Changing a minibinder against bacterial 3-isopropylmalate dehydratase small subunit

The target is the small subunit of a bacterial 3-isopropylmalate dehydratase.

Target sequence: MRTTGRVWCFGDDINTDLIEPSSAVLLSTAEKARHCFEANRPGWVDLVEPGDLVVAGRNFGTGSSRPAALTLRAAGIAGIIAESVNGLFFRNCVNFAVPALSCPGITGAVTEGDVVSFDPADGSVRNDTTGATLRGRAWAPELIDILDAGGLIRQLESEGLLLEAP

Starting binder: MMTAKEFYEKAKTATDEEKEEIAKEFRKGKSKEEIKKELVDLLNELIKENPNLTKEQVFQMKGVGDIVVLAIELK

Here is the predicted structure of the unmutated complex.
Amino acid sequence: MRTTGRVWCFGDDINTDLIEPSSAVLLSTAEKARHCFEANRPGWVDLVEPGDLVVAGRNFGTGSSRPAALTLRAAGIAGIIAESVNGLFFRNCVNFAVPALSCPGITGAVTEGDVVSFDPADGSVRNDTTGATLRGRAWAPELIDILDAGGLIRQLESEGLLLEAP
Amino acid sequence: MMTAKEFYEKAKTATDEEKEEIAKEFRKGKSKEEIKKELVDLLNELIKENPNLTKEQVFQMKGVGDIVVLAIELK
Repeated sequence: MRTTGRVWCFGDDINTDLIEPSSAVLLSTAEKARHCFEANRPGWVDLVEPGDLVVAGRNFGTGSSRPAALTLRAAGIAGIIAESVNGLFFRNCVNFAVPALSCPGITGAVTEGDVVSFDPADGSVRNDTTGATLRGRAWAPELIDILDAGGLIRQLESEGLLLEAP
Repeated sequence: MMTAKEFYEKAKTATDEEKEEIAKEFRKGKSKEEIKKELVDLLNELIKENPNLTKEQVFQMKGVGDIVVLAIELK
């Protein structure tokens, strides 16, 4: 499944405190989204539009195991492409159906505002603005199944394995 | 062999690095199907024990979703 969107560019070591400030820890996910990147990109939440993408450098999502991927999704982000994605953050992306791709060279191939498309199933990345192409790290088929189901909860529900909540 | 419940209890207080090592111990000697069954049984226990939470909120409890993905993930 390909994801296409307008790109916001960030640097290396964008940690979970930058994505989801610790001052917002007691807020709902929707409320946390209003504080996304407040320390490093003030005003960004007023500019981001549903379907936009994050492009970042090395080690995106480092820090605590908080589910910052949900915060980014609630802010309207449809996907993430980074030089590398932190392992625990990546697992949250899979679990909550946020496409995220490790793609070496991406920061040199994209300018903020470009339109980029990518597909985690084969790792393909295209800068639709410039025509440049790259190849990131494709997701294992089991993870694509989770993504296609809308996240781990939805996958397990579709298989009839989870109890229904009242 | 470490059960899914033991994995979950240990992971609640573990660092990110420790969680990966605990996950390896949990997977040791088990098929993917056995791992999935144990995790599903645990998840359903947590859902039943927390009737005031949505399933999404249960998956956000102290890294519940993290331990499930760690146990299933091949990479």

All structures and binding effects here come from computed models of the complex, not from measurements.

Round 1 is K55R, in the binder's helix 4, and it is predicted to be tolerated, with no gain. Arginine keeps the salt bridge to target E157 and the hydrogen bond to the L163 backbone. It adds a salt bridge to E164 but stops packing against I153, perhaps an even trade. The starting design remains the baseline.

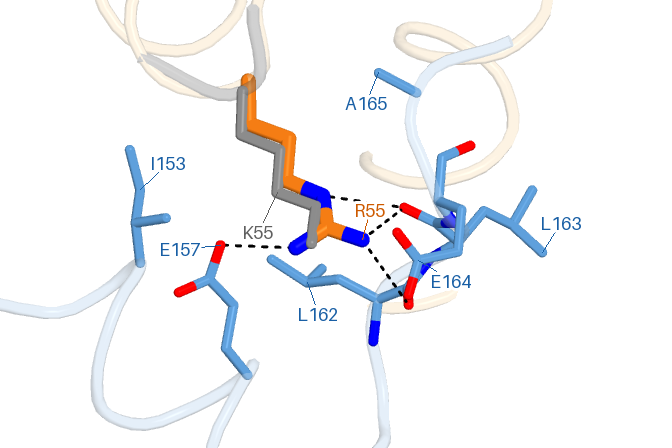
K55R near target I153, E157, L163 and E164, with the old side chain gray, the new one orange and target residues blue. In every panel, a dashed line is a polar contact in that particular model; the text goes by what most predictions agree on, which may be fewer bonds.

Round 2 tries K36Y in helix 3, and the predicted effect is neutral. The salt bridge to target E159 becomes a hydrogen bond, and the ring lies against L156, E159 and L161. Losses elsewhere, including the bridge from binder E20 to target R91, may offset that packing. K36 stays.

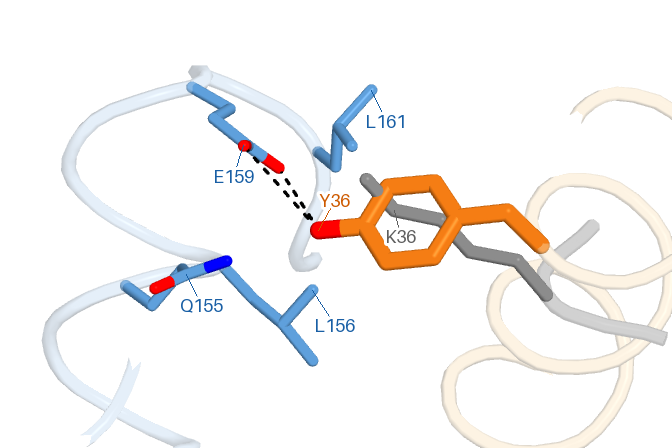
K36Y beside target L156, E159 and L161.

Round 3, K55F, is predicted to be tolerated but brings no advantage, so it is dropped. Phenylalanine gives up lysine's polar bonds to target E157 and L163 and rests on I153, L162 and L163. Hydrophobic contact seems able to compensate here.

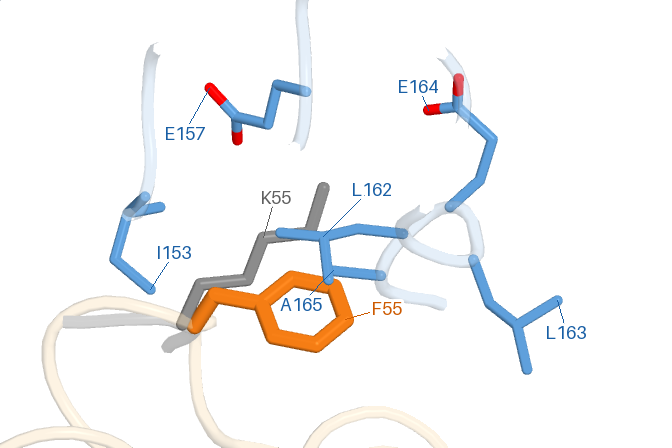
K55F among target I153, E157, L162 and L163.

Round 4 makes L74N in the binder's C-terminal loop. The predicted effect is strongly positive, and this becomes the baseline. Both side chains only graze target E142. Elsewhere, binder V40 and F59 gain contact with target L156, and F59 with L162, while F59 leaves target F96 and binder Q60 leaves target L70. A polar residue may suit this position better, but the contacts don't explain so large a gain.

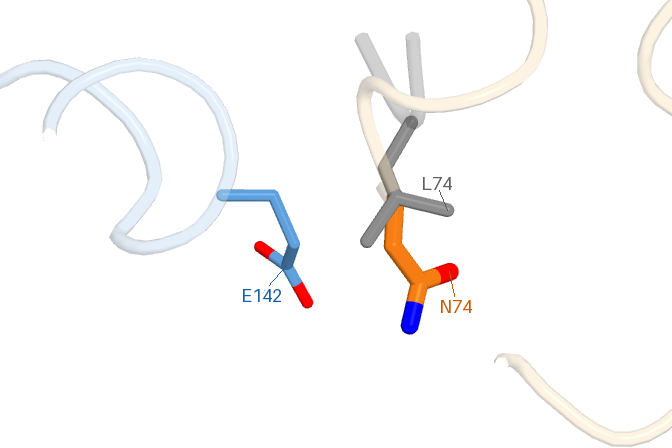
L74N next to target E142.

In round 5, D66A in helix 5 is predicted to be advantageous and joins the baseline. Aspartate hydrogen bonds to target N92 and N95. Alanine loses those bonds, keeps the packing against R91 and N92, and adds L88. Possibly the bonds do not repay the cost of stripping water from a carboxylate.

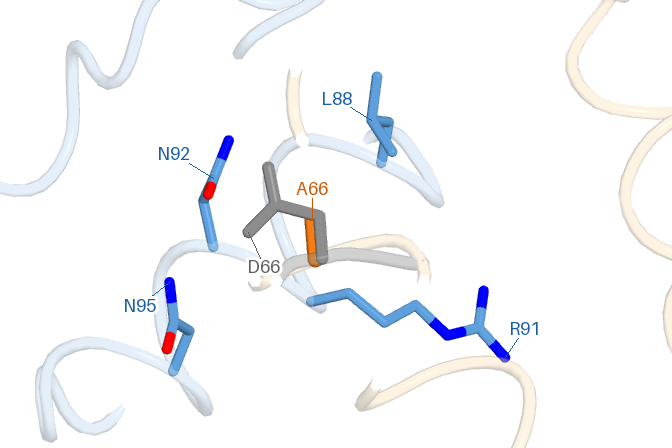
D66A with target L88, R91, N92 and N95.

Round 6 tests D16H in helix 2, with a neutral predicted effect. A hydrogen bond to target N86 gives way to packing against G87, and binder E20 loses its bridge to target R91. Neither polar contact looks essential in this setting, and the baseline is unchanged.

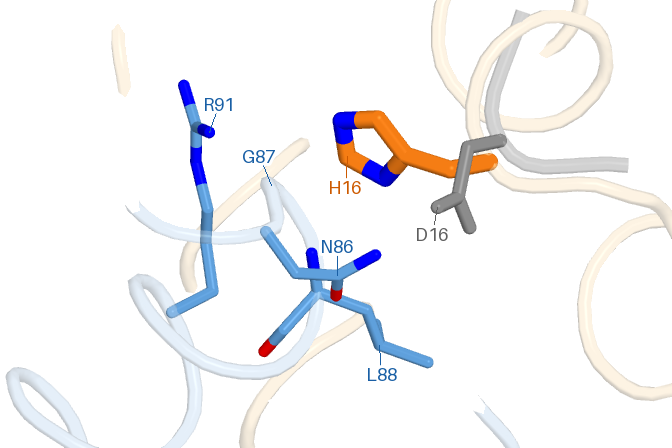
D16H near target N86, G87, L88 and R91.

For round 7, A66E, the predicted effect is negative. Glutamate recovers a hydrogen bond to target N92 but loses L88, and binder D16 lets go of target N86. This supports the idea that an acid fits poorly here, even beside target R91. Alanine stays.

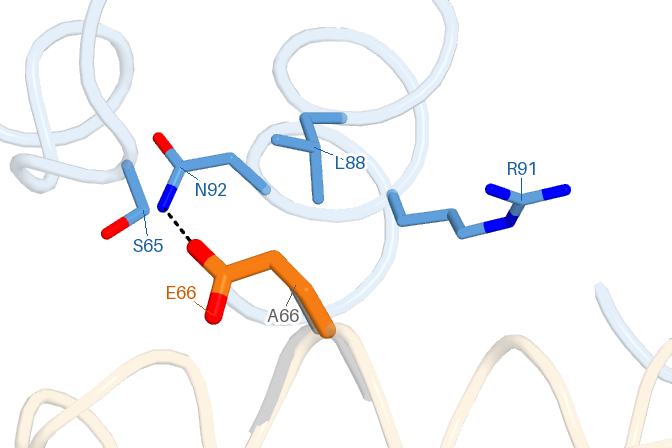
A66E facing target L88, R91 and N92.

Round 8, A66F, is predicted to be damaging and is discarded. The ring touches target L88 and R91 but no longer N92, and binder V40 loses target L156. Being hydrophobic is apparently not enough, since all three larger residues seen at this position fare worse than alanine.

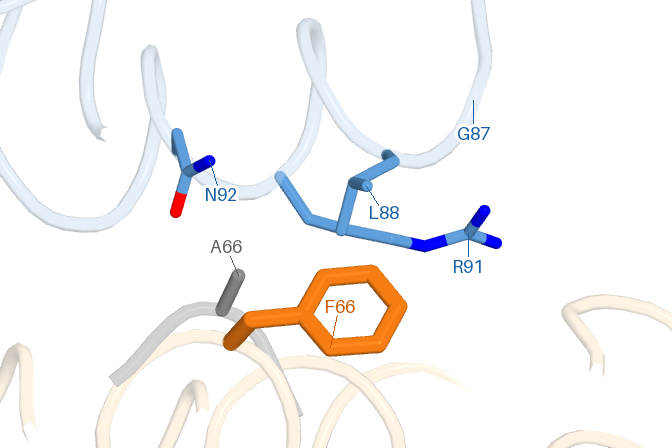
A66F beside target G87, L88, R91 and N92.

Round 9 brings V69I in helix 5, which is predicted to be tolerated. Isoleucine keeps valine's contacts with target R91, V94 and N95 and also reaches L152. There seems to be room for the extra carbon but no reward for it, so the baseline keeps valine.

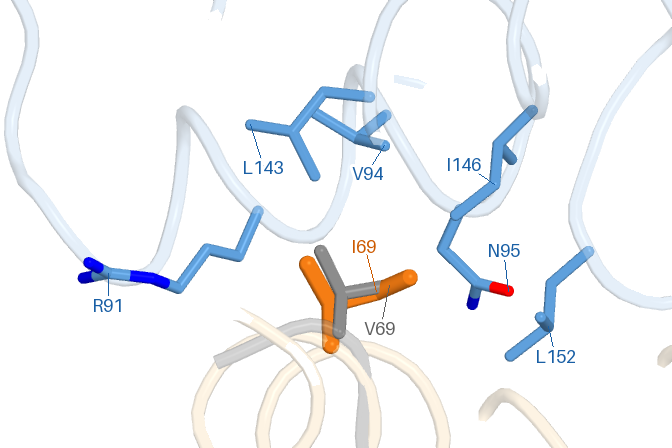
V69I among target R91, V94, N95 and L152.

Round 10 is G65M, also in helix 5, and the predicted effect is strongly negative. Glycine makes only faint contact with target N95 and L152, and with methionine the binder cannot be placed reliably. There may be no space for a long side chain, though no dependable contacts exist to confirm that. Glycine is retained.

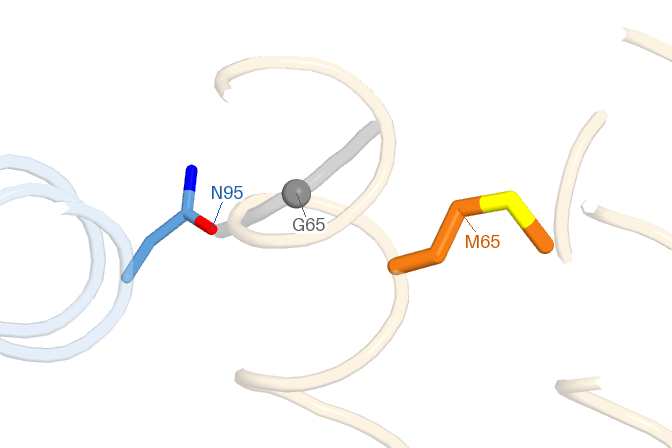
G65M near target N95, with the variant overlaid on the earlier design's pose.

In round 11, L70Y in helix 5 has a positive predicted effect and is carried forward. In the baseline, leucine touches only target R91. Tyrosine packs against G87, L88 and R91 and hydrogen bonds to the backbone of G87 and L88, while binder D16 also picks up target G87. A broad ring with a polar tip seems well matched to this accessible stretch of backbone.

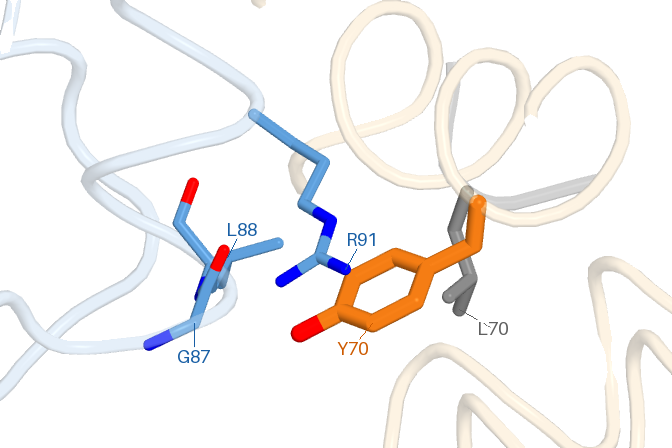
L70Y with target G87, L88 and R91.

Round 12 tries P51V, in the loop between helices 3 and 4. It is predicted to be very damaging, so proline stays. Either residue touches target P166, so the local contact doesn't explain the result. Farther off, binder D16 loses target N86 and G87 while other contacts appear. Proline's rigidity may help keep the helices aligned with the target.

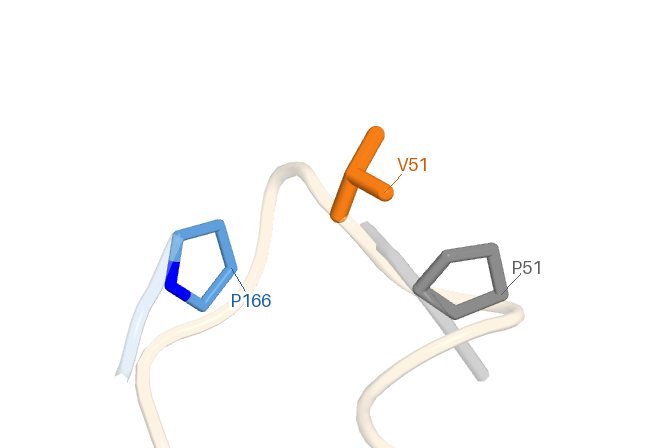
P51V next to target P166.

Round 13, Y70K, has a strongly negative predicted effect and is not kept. Lysine loses the packing and backbone bonds at target G87 and L88 and puts a positive charge close to R91. Binder E20 also loses its bridge to that arginine. Repulsion probably adds to the cost of removing the ring.

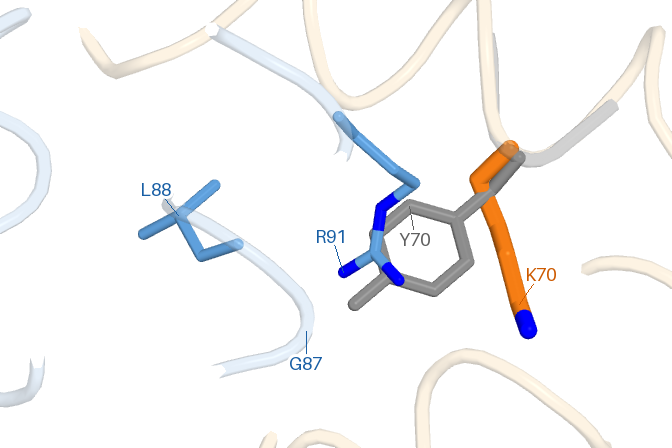
Y70K near target G87, L88 and R91.

Y70Q, in round 14, is predicted to be damaging. Glutamine packs against target R91 and hydrogen bonds to it, but misses G87 and L88. Binder D16 replaces E20 as the arginine's salt bridge partner. A flexible polar group appears to be no substitute for tyrosine, which remains in the baseline.

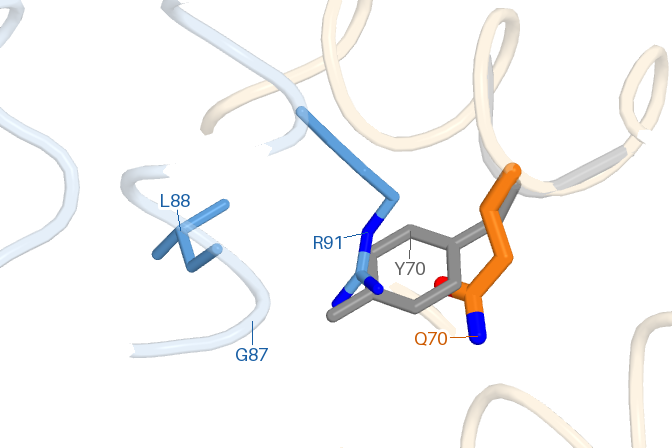
Y70Q alongside target G87, L88 and R91.

Round 15 makes I72A in helix 5, and the predicted effect is negative. Isoleucine rests against target I146, whereas alanine only brushes E142, and binder K32 loses its salt bridge to that glutamate. A new backbone hydrogen bond from binder N74 to target E142 apparently does not compensate. I72 stays.

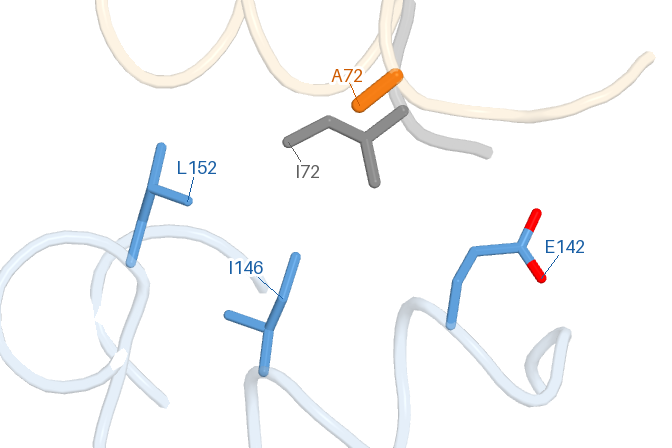
I72A with target E142, I146 and L152.

In round 16, K55W is predicted to be severely damaging and is dropped. Tryptophan keeps the contacts with target I153 and L162 and the L163 backbone bond, but the E157 salt bridge goes, and binder F59 loses target L162. Phenylalanine gives up the same bridge without penalty, although on an earlier baseline, so the larger ring's bulk may be the trouble.

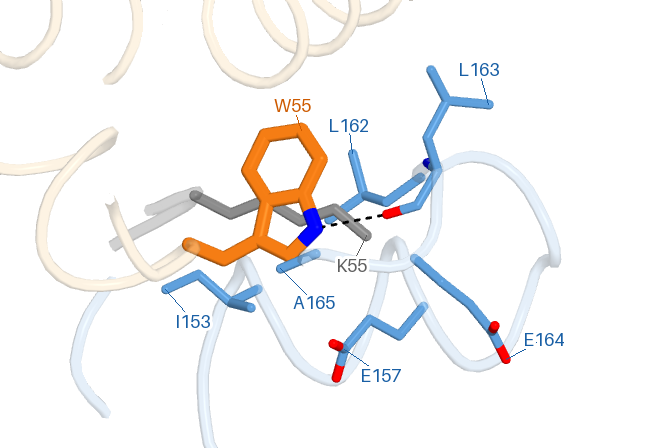
K55W among target I153, E157, L162 and L163.

Round 17 is N44L in helix 3, with a strongly negative predicted effect. Asparagine hydrogen bonds to the backbone of target L161 and L163 and packs against L162 and L163. Leucine is similar in size but cannot form those bonds, and it keeps only L162. The amide likely pins down the target's C-terminal tail, and the baseline retains it.

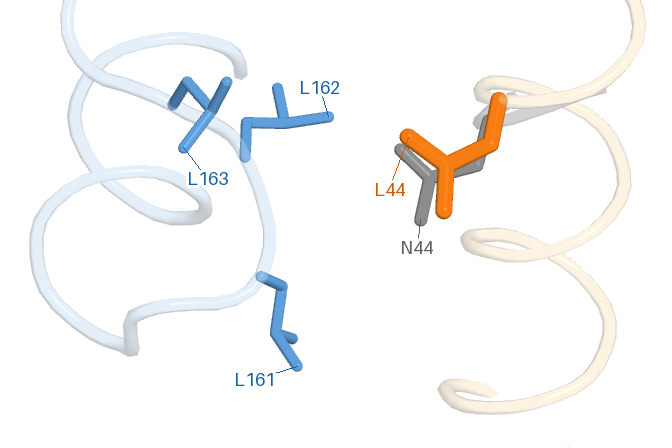
N44L beside target L161, L162 and L163.

Round 18 tests K62I, in the loop before helix 5, and it is predicted to be very damaging. Lysine only skims target S65, and isoleucine has no consistent partner. The binder shifts, with its D16 moving from target N86 and G87 to S64 and S65. Direct contacts explain little, although a branched hydrophobic residue might reshape the loop. The change is discarded.

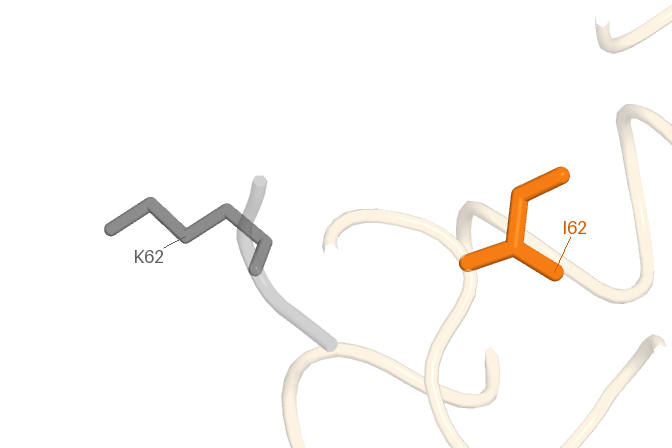
K62I, with the old binder overlaid on the new pose and no target residue close enough to draw.

The best design carries D66A + L70Y + L74N. It is predicted to be far better than the start, and its interface is modelled with confidence.

Final binder: MMTAKEFYEKAKTATDEEKEEIAKEFRKGKSKEEIKKELVDLLNELIKENPNLTKEQVFQMKGVGAIVVYAIENK

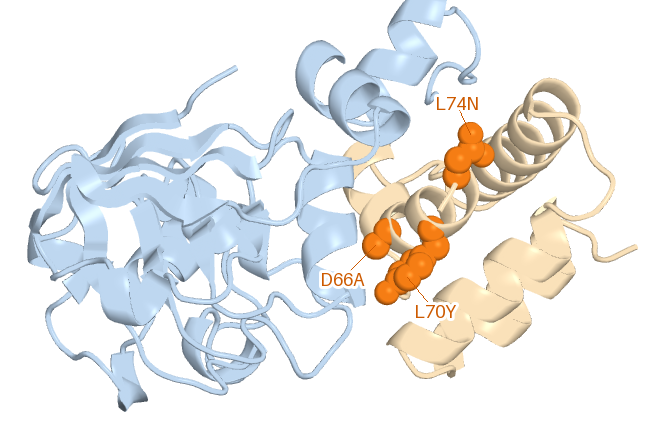
The final complex, with the target pale blue, the binder pale orange and the side chains from D66A + L70Y + L74N as orange spheres.

The predictions favor a binder that holds two patches of this target. Around target N86 to N95, they favor a small alanine at binder position 66, valine or isoleucine at 69, and a tyrosine at 70 that reaches the G87 and L88 backbone. Binder E20 and E73 pair with target R91, and binder D16 bonds to target N86 and G87.

Toward the target's C-terminus, they favor asparagine at binder position 44 to bond the tail's backbone, and isoleucine at 72 to reach target I146. Binder V40, F59 and V68 cover the leucines and isoleucine nearby. Lysine suits binder position 55, with arginine and phenylalanine tolerated in the starting design.

Lightly contacting binder positions count too: the models prefer P51, K62, G65 and N74 to the alternatives seen. They argue against acids or a large ring at 66, lysine or glutamine at 70, alanine at 72, tryptophan at 55, a long side chain at 65, and losing the hydrogen bonds at 44.